User: I have a 67-residue minibinder designed against AlkB homolog 7.

The target: MQAIHGYRETERLHWGAAAQAVLARVRAQAFAEGSQLLGPVHVLDLDESGYIKPHIDSVKFCGSTIAGLSLLSDSVMRLVRENNTADWVELLLTRRSLYILRDGARFNFTHEILKDAESSFAGQKVARQRRISVICRNLPTSSEGKGANKC

The starting design: MSEEAERRIERILRRLRRRFPGIEVLVVSYDEETDTITVQLYDPKSGRFIILRYRRNGEREVLWRSR

This is the structural model for those sequences.
């Protein structure tokens, strides 16, 4: 699994109706109704010195959609096209923002969370602080009807 | 985020996906202080990135567009 530090805290995410309601909203906004989701919800707790290296999540275990709720602080996610490193974009993940990597963005771009020294958006510093992300993924499918089939 | 803001986001995303088939919504954020919703989009057909902001009064603006 590409989430090297796949936190076993998925069982702790059911600690209240409010947390379950937030997850239900994320799933409703990011995934088609009736989608099969990867069982554990990943919670990644990244301190201010932490970052996430460029990667593409496993296509064997994770489907066409990765969605994450980015909490506690602002951060910058960078997407870089795997076959053309000049084709990149930086995304501002404000506190409590939802990011969605689907189809082209999910399969053809690496994604990373910039370390503090590199962390800027539109020329302005975005200082790294503790960040918690809650990540949901769907399962791989051979069916048509999701954006994966358009590639 | 309030239930009202959630409904606004759902409506925005639904309309964007209908109007621009294949558009990829990369980031959705809500600013409680200004009651604004920002969406960052990628269009795989054109290879362009677009940032849109939606205010409470329904006003939409393009904050940034790649070439």
């Amino acid at each position: 699994m590409q989430a090297i530090h796949g936190y076993r805290e998925t069982e702790r995410l059911h600690w209240g109706a409010a947390a379950q309601a937030v997850l239900a909203r994320v799933r409703a906004q990011a995934f088609a109704e009736g989608s099969q989701l990867l069982g554990p919800v990943h919670v990644l707790d990244l301190d201010e010195s932490g970052y996430i290296k460029p990667h593409i999540d496993s296509v064997k275990f994770c489907g066409s959609t990765i969605a994450g709720l980015s909490l506690l602080s602002d951060s910058v996610m960078r997407l870089v096209r795997e076959n053309n490193t000049a084709d990149w974009v930086e995304l501002l993940l404000t506190r409590r923002s939802l990011y969605i990597l689907r189809d082209g963005a999910r399969f053809n771009f690496t994604h990373e969370i910039l370390k503090d020294a590199e962390s800027s958006f539109a020329g302005q510093k975005v200082a790294r602080q503790r960040r918690i992300s809650v990540i949901c993924r769907n399962l791989p499918t051979s069916s048509e009807g999701k954006g994966a089939n358009k590639c | 985020m309030s239930e009202e803001a959630e409904r606004r986001i759902e409506r925005i995303l639904r309309r964007l996906r209908r109007r621009f088939p294949g558009i990829e919504v990369l980031v959705v954020s809500y600013d409680e202080e200004t009651d604004t919703i920002t969406v960052q989009l990628y269009d795989p057909k054109s290879g362009r990135f677009i940032i849109l902001r939606y205010r409470r009064n329904g006003e939409r603006e393009v904050l940034w567009r790649s070439r």

How does the binder sit?

Model: Its first strand pairs with a target strand, Leu26 and Val28 making backbone hydrogen bonds to target Ile100 and Leu98. Binder Leu26, Val27, Tyr42 and Phe49 cover hydrophobic side chains, while the first helix rests against target Arg25 and Gln29. All structures and binding effects here are computed, not measured.

User: Does E24L+S46R improve complementarity at the interface?

Model: Yes, predicted binding improves greatly, and both replacements carry forward. Binder Glu24, in the first strand, hydrogen-bonds to the backbone of target Gly104 and Ala105; leucine simply rests against Ala105. Position 46, in a loop, makes no steady contact either way. Avoiding a partly buried charge may help, though neither replacement is tested alone.

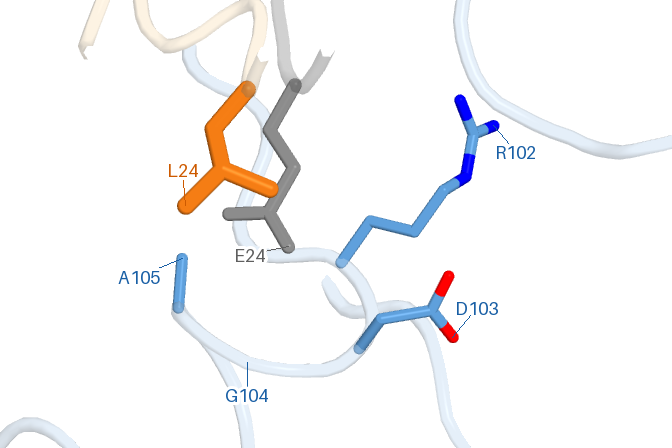
E24L beside target Gly104 and Ala105, with the old side chain gray, the new one orange and target residues blue. Dashes in these pictures mark polar contacts in a single prediction; the text goes by what most predictions agree on, which may be fewer bonds.

User: What does L26F+V27E+F49W do to affinity?

Model: It sharply lowers predicted affinity, leaving no reliable pose. All three original side chains touch target Leu91. Two bulkier residues and a charge probably suit that hydrophobic patch poorly.

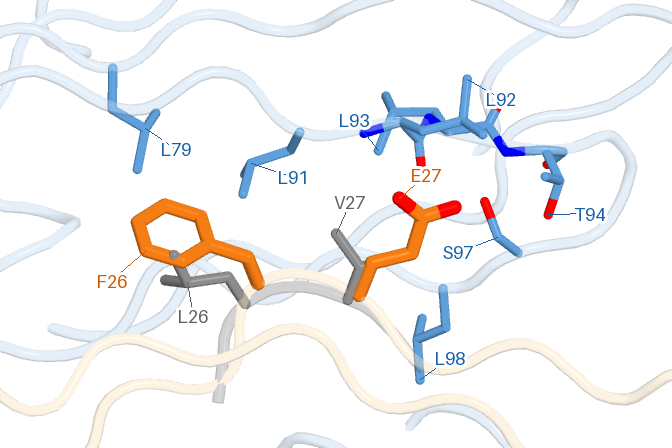
L26F+V27E overlaid on the earlier pose, near target Leu79, Leu91 and Leu93.

User: Where does I9V+V27P+I51V stand against the best design so far?

Model: Far behind in predicted binding, with no dependable placement. The shortened isoleucines normally touch target Gln29 and Phe121, and binder Val27 meets target Leu91 and Leu93. Proline lacks a backbone NH and may distort the pairing strand.

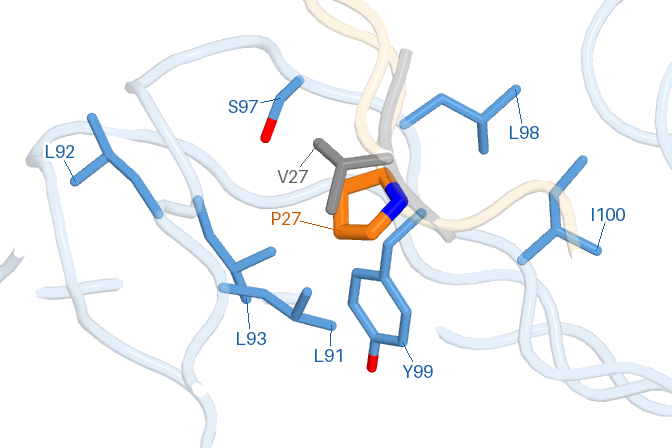
V27P near target Leu91 and Leu93.

User: Is E6Y+R17K likely to make the binder stickier?

Model: No, it is predicted to be less sticky. In the binder's helix, Tyr6 keeps the contact with target Arg25, and Lys17 avoids arginine's closeness to the like-charged target Arg102. However, binder Leu24 and Phe49 lose target Ala105 and Leu91 respectively, which may outweigh that relief.

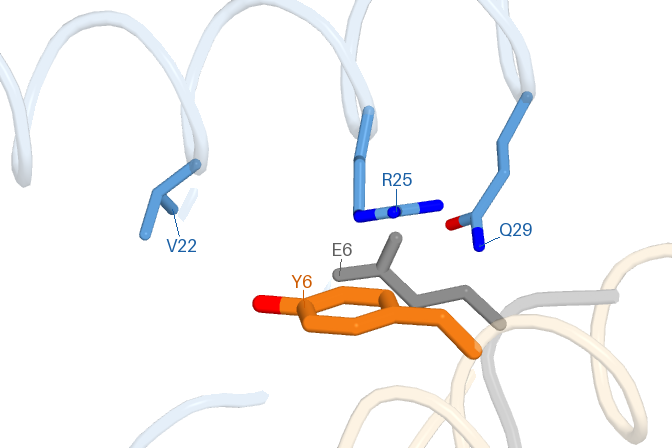
E6Y near target Arg25 and Gln29.

User: Does Q40N+F49L improve recognition of the target?

Model: No, modelled recognition worsens greatly, and the pose is uncertain. Binder Gln40, in the second strand, hydrogen-bonds to the backbone of target Leu92, which the shorter asparagine may not reach. Leucine may also cover target Val89 and Leu91 less fully than phenylalanine.

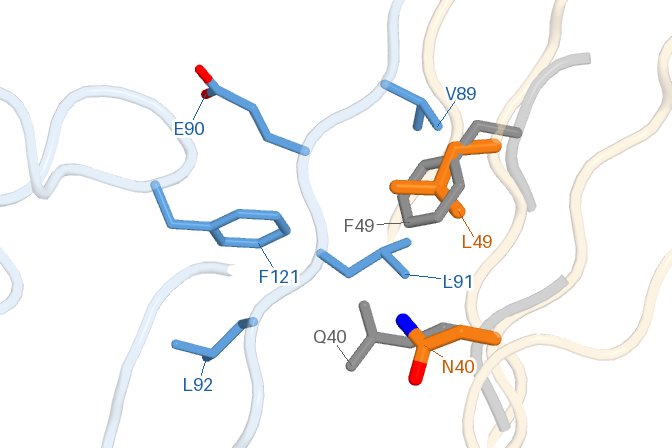
Q40N+F49L near target Val89, Leu91 and Leu92.

User: Is E10N+V27W likely to harm binding?

Model: Yes, severe harm is predicted, with no trustworthy pose. Binder Glu10 only grazes target Ala28 and Gln29, so the likelier cause is tryptophan crowding valine's place against target Leu91 and Leu93.

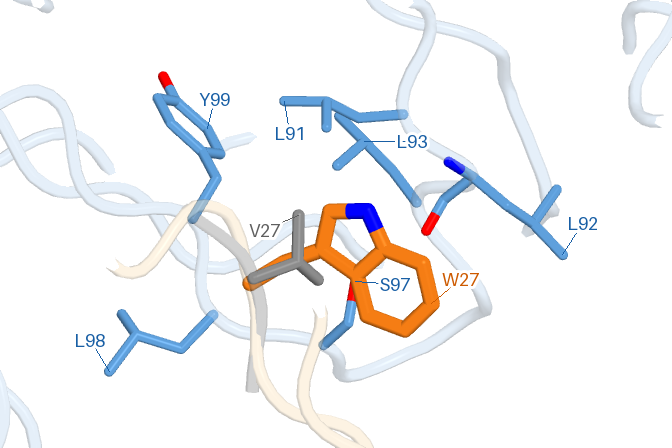
V27W overlaid on the earlier pose, near target Leu91 and Leu93.

User: Does L26F+V27T give a better fit?

Model: No, predicted binding is much worse, and no clear arrangement emerges. Phenylalanine may crowd target Leu79 and Leu91, while threonine keeps valine's shape but brings a hydroxyl to a nonpolar contact.

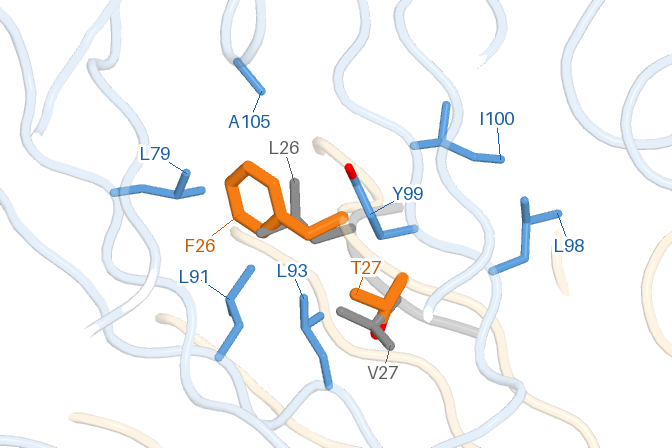
L26F+V27T near target Leu79, Leu91 and Leu93.

User: How does V25P+S29T+I51V affect affinity?

Model: It lowers predicted affinity. Binder Pro25 touches target Ile100 more than valine does, and threonine preserves the contact with target Ser97. But binder Val51, in the third strand, no longer reaches target Phe121, and binder Leu24 loses target Ala105. Those hydrophobic losses may explain the drop.

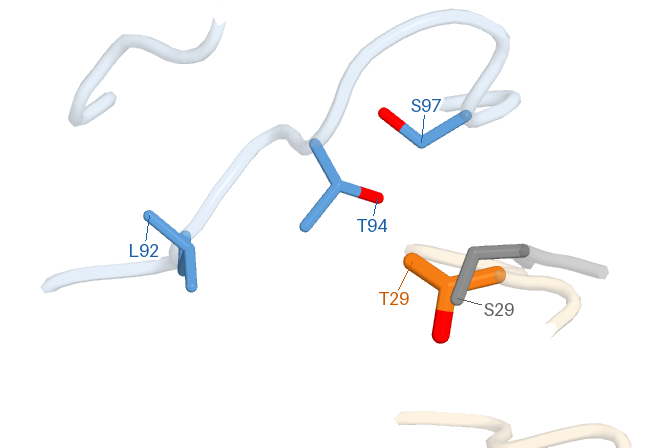
S29T near target Thr94 and Ser97.

User: Where does V27L+S29Y stand relative to the best design so far?

Model: Far behind in the predictions, without a settled pose. Both replacements enlarge first-strand side chains, one facing target Leu91 and Leu93, the other Ser97. The extra bulk may hold the paired strands apart.

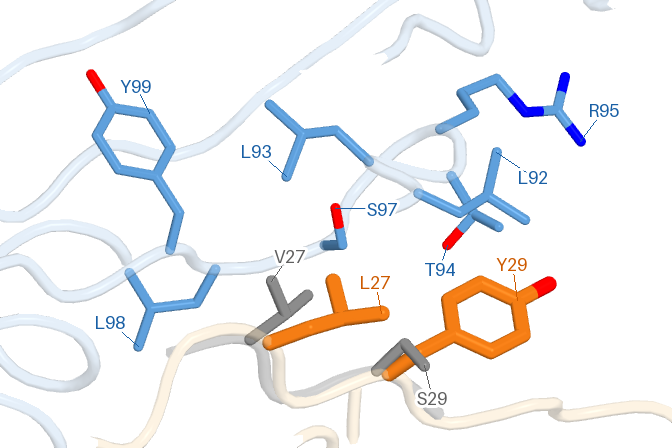
V27L+S29Y overlaid on the earlier pose, near target Leu93 and Ser97.

User: Is the E6V+Q40M mutant likely to be stickier?

Model: No, it is expected to be far less sticky, and its placement is unclear. Methionine cannot reproduce glutamine's hydrogen bond to target Leu92. Valine, replacing the glutamate against target Arg25, also tends to suit helices poorly.

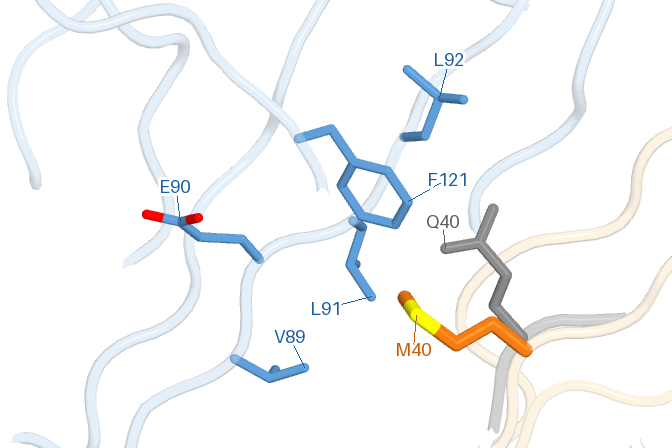
Q40M overlaid on the earlier pose, near target Leu91 and Leu92.

User: Does I9Y+E10M confer better recognition?

Model: No, predicted recognition falls steeply. In the binder's helix, position 9 still lies against target Gln29 and position 10 still only brushes it. Binder Phe49 loses target Leu91, but these contacts hardly explain so large a drop.

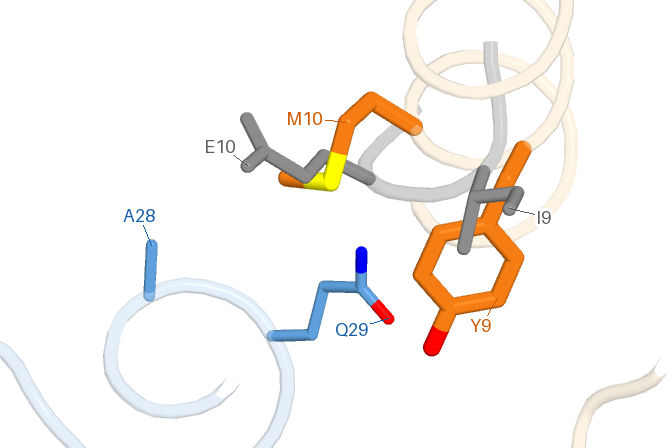
I9Y+E10M near target Ala28 and Gln29.

User: Is R17D+Q40Y likely to be harmful?

Model: Yes, it is predicted to be very harmful, yielding no credible pose. Aspartate could in principle attract target Arg102, but a bulky tyrosine probably disrupts the hydrogen bond to target Leu92.

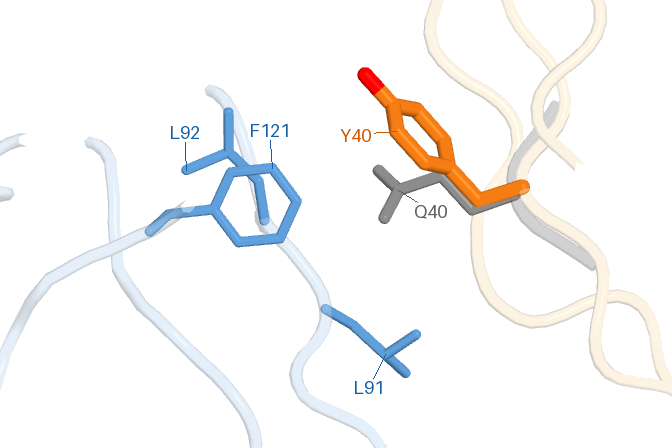
Q40Y overlaid on the earlier pose, near target Leu92 and Phe121.

User: Does E10F+L13K+Q40N improve complementarity?

Model: No, computed binding worsens greatly, with the pose unresolved. Binder Leu13 rests against target Gln29, which binder Glu10 skims. A new charge and ring may disturb that helix face, while asparagine may fall short of target Leu92.

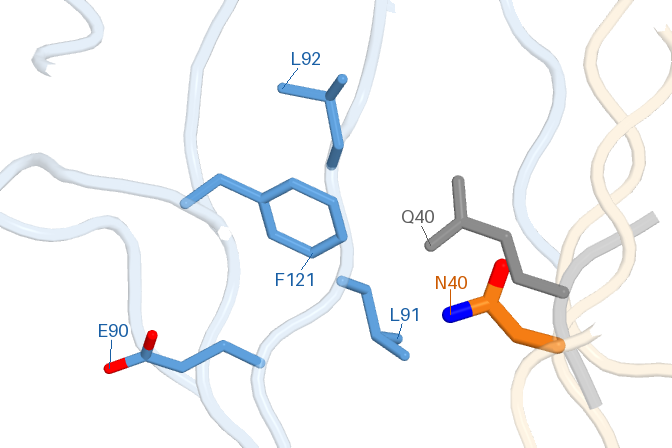
Q40N near target Leu91 and Leu92.

User: What does Y42M+W64Y do to affinity?

Model: It raises predicted affinity, making this mutant the best design so far. In the second strand, methionine gives up tyrosine's hydrogen bond to target Asp87, keeps target Phe109 and adds Ala105. Position 64 has no steady contact before or after.

Binder Leu24, Val25 and Gln40 gain contacts with target Arg102, Ile100 and Leu91 respectively, while binder Leu24 and Ser29 leave target Ala105 and Ser97, and the hydrogen bond to target Leu92 goes. This repacking may explain the gain, but neither replacement can take sole credit.

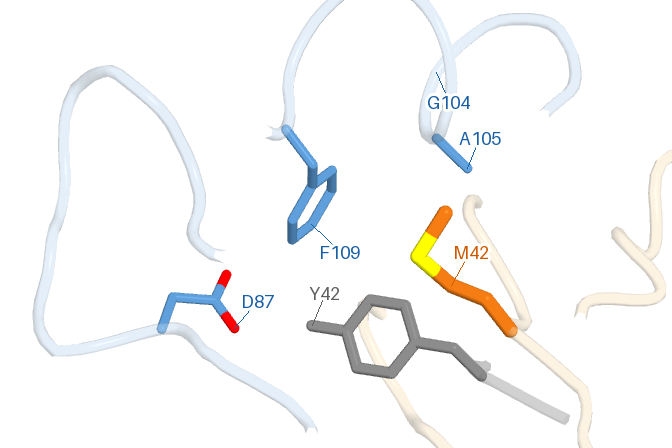
Y42M near target Asp87, Ala105 and Phe109.

User: Where does R17K+L26M+M42Y stand against that design?

Model: Ahead in predicted binding, so all three carry forward. Lysine keeps arginine's hydrogen bond to the backbone of target Gln29 without sitting close to the positive target Arg102. Binder Met26 retains the backbone pairing but rests on target Ile100 instead of Leu79 and Leu91. The restored tyrosine bonds to target Asp87 and touches Val89 and Phe109.

Elsewhere, hydrogen bonds involving backbone form from binder Ile23 and Leu24 to target Arg102, and from binder Glu6 to target Gln29, though binder Val25 and Gln40 lose their recent gains. Longer strand pairing plausibly helps.

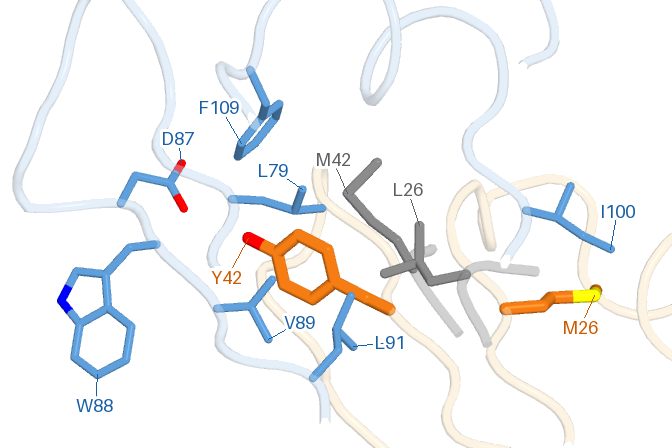
L26M+M42Y near target Asp87, Ile100 and Phe109.

User: Is E10D+E32A likely to increase stickiness?

Model: No, predicted stickiness drops sharply. Binder Glu10 now rests on target Gln29, which the shorter aspartate scarcely reaches, and alanine removes a faint loop contact with target Arg96. The pose shifts: binder Met26 gains target Ala105, but binder Glu6, Lys17 and Ile23 lose their hydrogen bonds to target Gln29 or Arg102, suggesting a loosened helix.

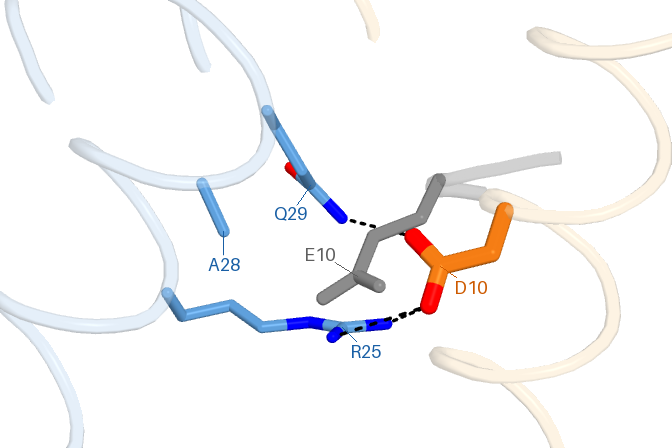
E10D near target Ala28 and Gln29.

User: Does Y42Q+F49Y improve recognition?

Model: No, modelled recognition is far worse. Glutamine touches target Val89 and Leu91 but abandons Asp87 and Phe109. Binder Tyr49 loses phenylalanine's contacts with target Val89, Leu91 and Phe121, perhaps because its hydroxyl resists burial. Binder Pro44 also loses its backbone hydrogen bond to target Arg81.

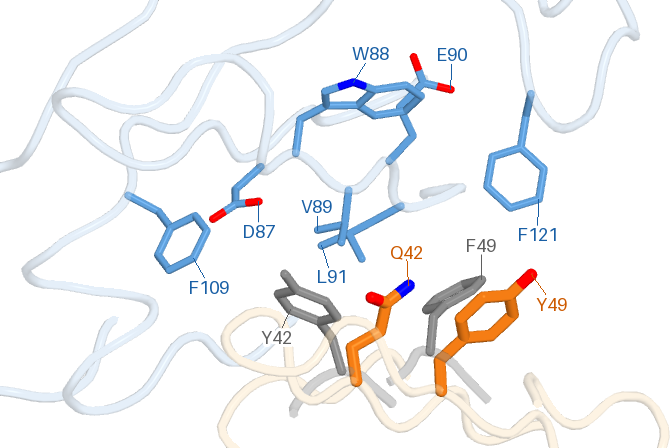
Y42Q+F49Y near target Asp87, Val89, Phe109 and Phe121.

User: Is L24S+Q40I likely to hurt binding?

Model: Yes, a large loss is predicted, with no convincing pose. Serine probably covers little of the surface leucine covers on target Arg102, Asp103 and Gly104, and isoleucine's side chain cannot make glutamine's regained hydrogen bond to target Leu92.

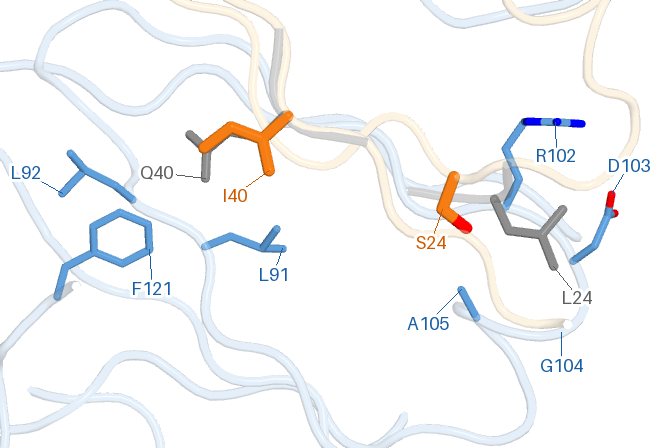
L24S+Q40I overlaid on the earlier pose, near target Leu92 and Arg102.

User: Does E6R+V27P+Q40H improve the fit?

Model: No, predicted binding is far weaker, and the placement is doubtful. Arginine puts a like charge where glutamate forms a salt bridge with target Arg25. Proline may distort the strand, and histidine may miss the bond to target Leu92.

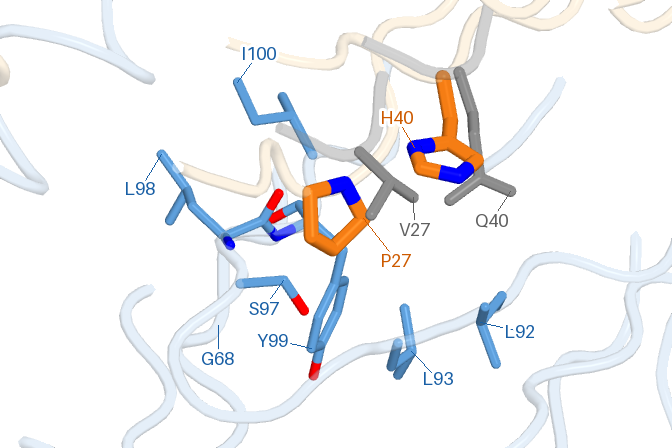
V27P+Q40H overlaid on the earlier pose, near target Leu92, Leu93 and Tyr99.

User: Which design is best overall?

Model: The one carrying R17K+E24L+L26M+S46R+W64Y. It is predicted to bind far better than the start, with a confidently modelled interface.

Its sequence: MSEEAERRIERILRRLKRRFPGILVMVVSYDEETDTITVQLYDPKRGRFIILRYRRNGEREVLYRSR

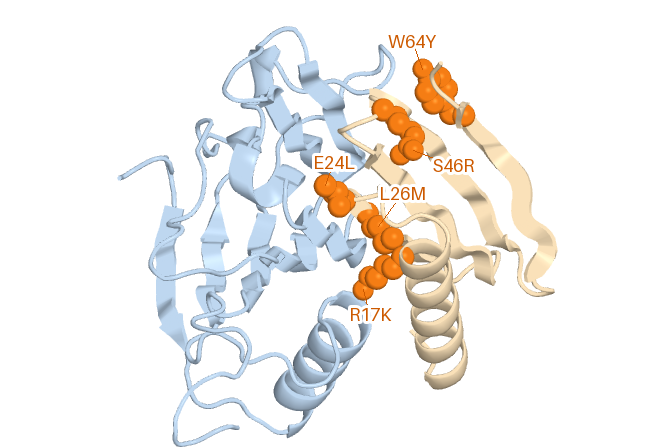
The final complex, with the target pale blue, the binder pale orange and side chains that differ from the start as orange spheres.

User: What does this target want from a binder?

Model: The predictions favor a strand whose positions 24, 26 and 28 pair with the backbone of target Arg102, Ile100 and Leu98. They favor nonpolar side chains along it: leucine at 24, methionine or leucine at 26, and compact valines at 25 and 27 against the patch around target Leu91.

Beside that strand, they favor binder Phe49 for hydrophobic cover, glutamine at 40 to reach target Leu92, and tyrosine or methionine at 42 against target Phe109. On the helix, binder Glu6 complements target Arg25, while binder Ile9, Glu10, Leu13 and Lys17 gather around target Gln29.

They disfavor charge, polarity, bulk or proline at 27, and every mutant altering binder Gln40 or Phe49 fares much worse. Because the replacements all come in groups, these preferences for individual positions remain inferences.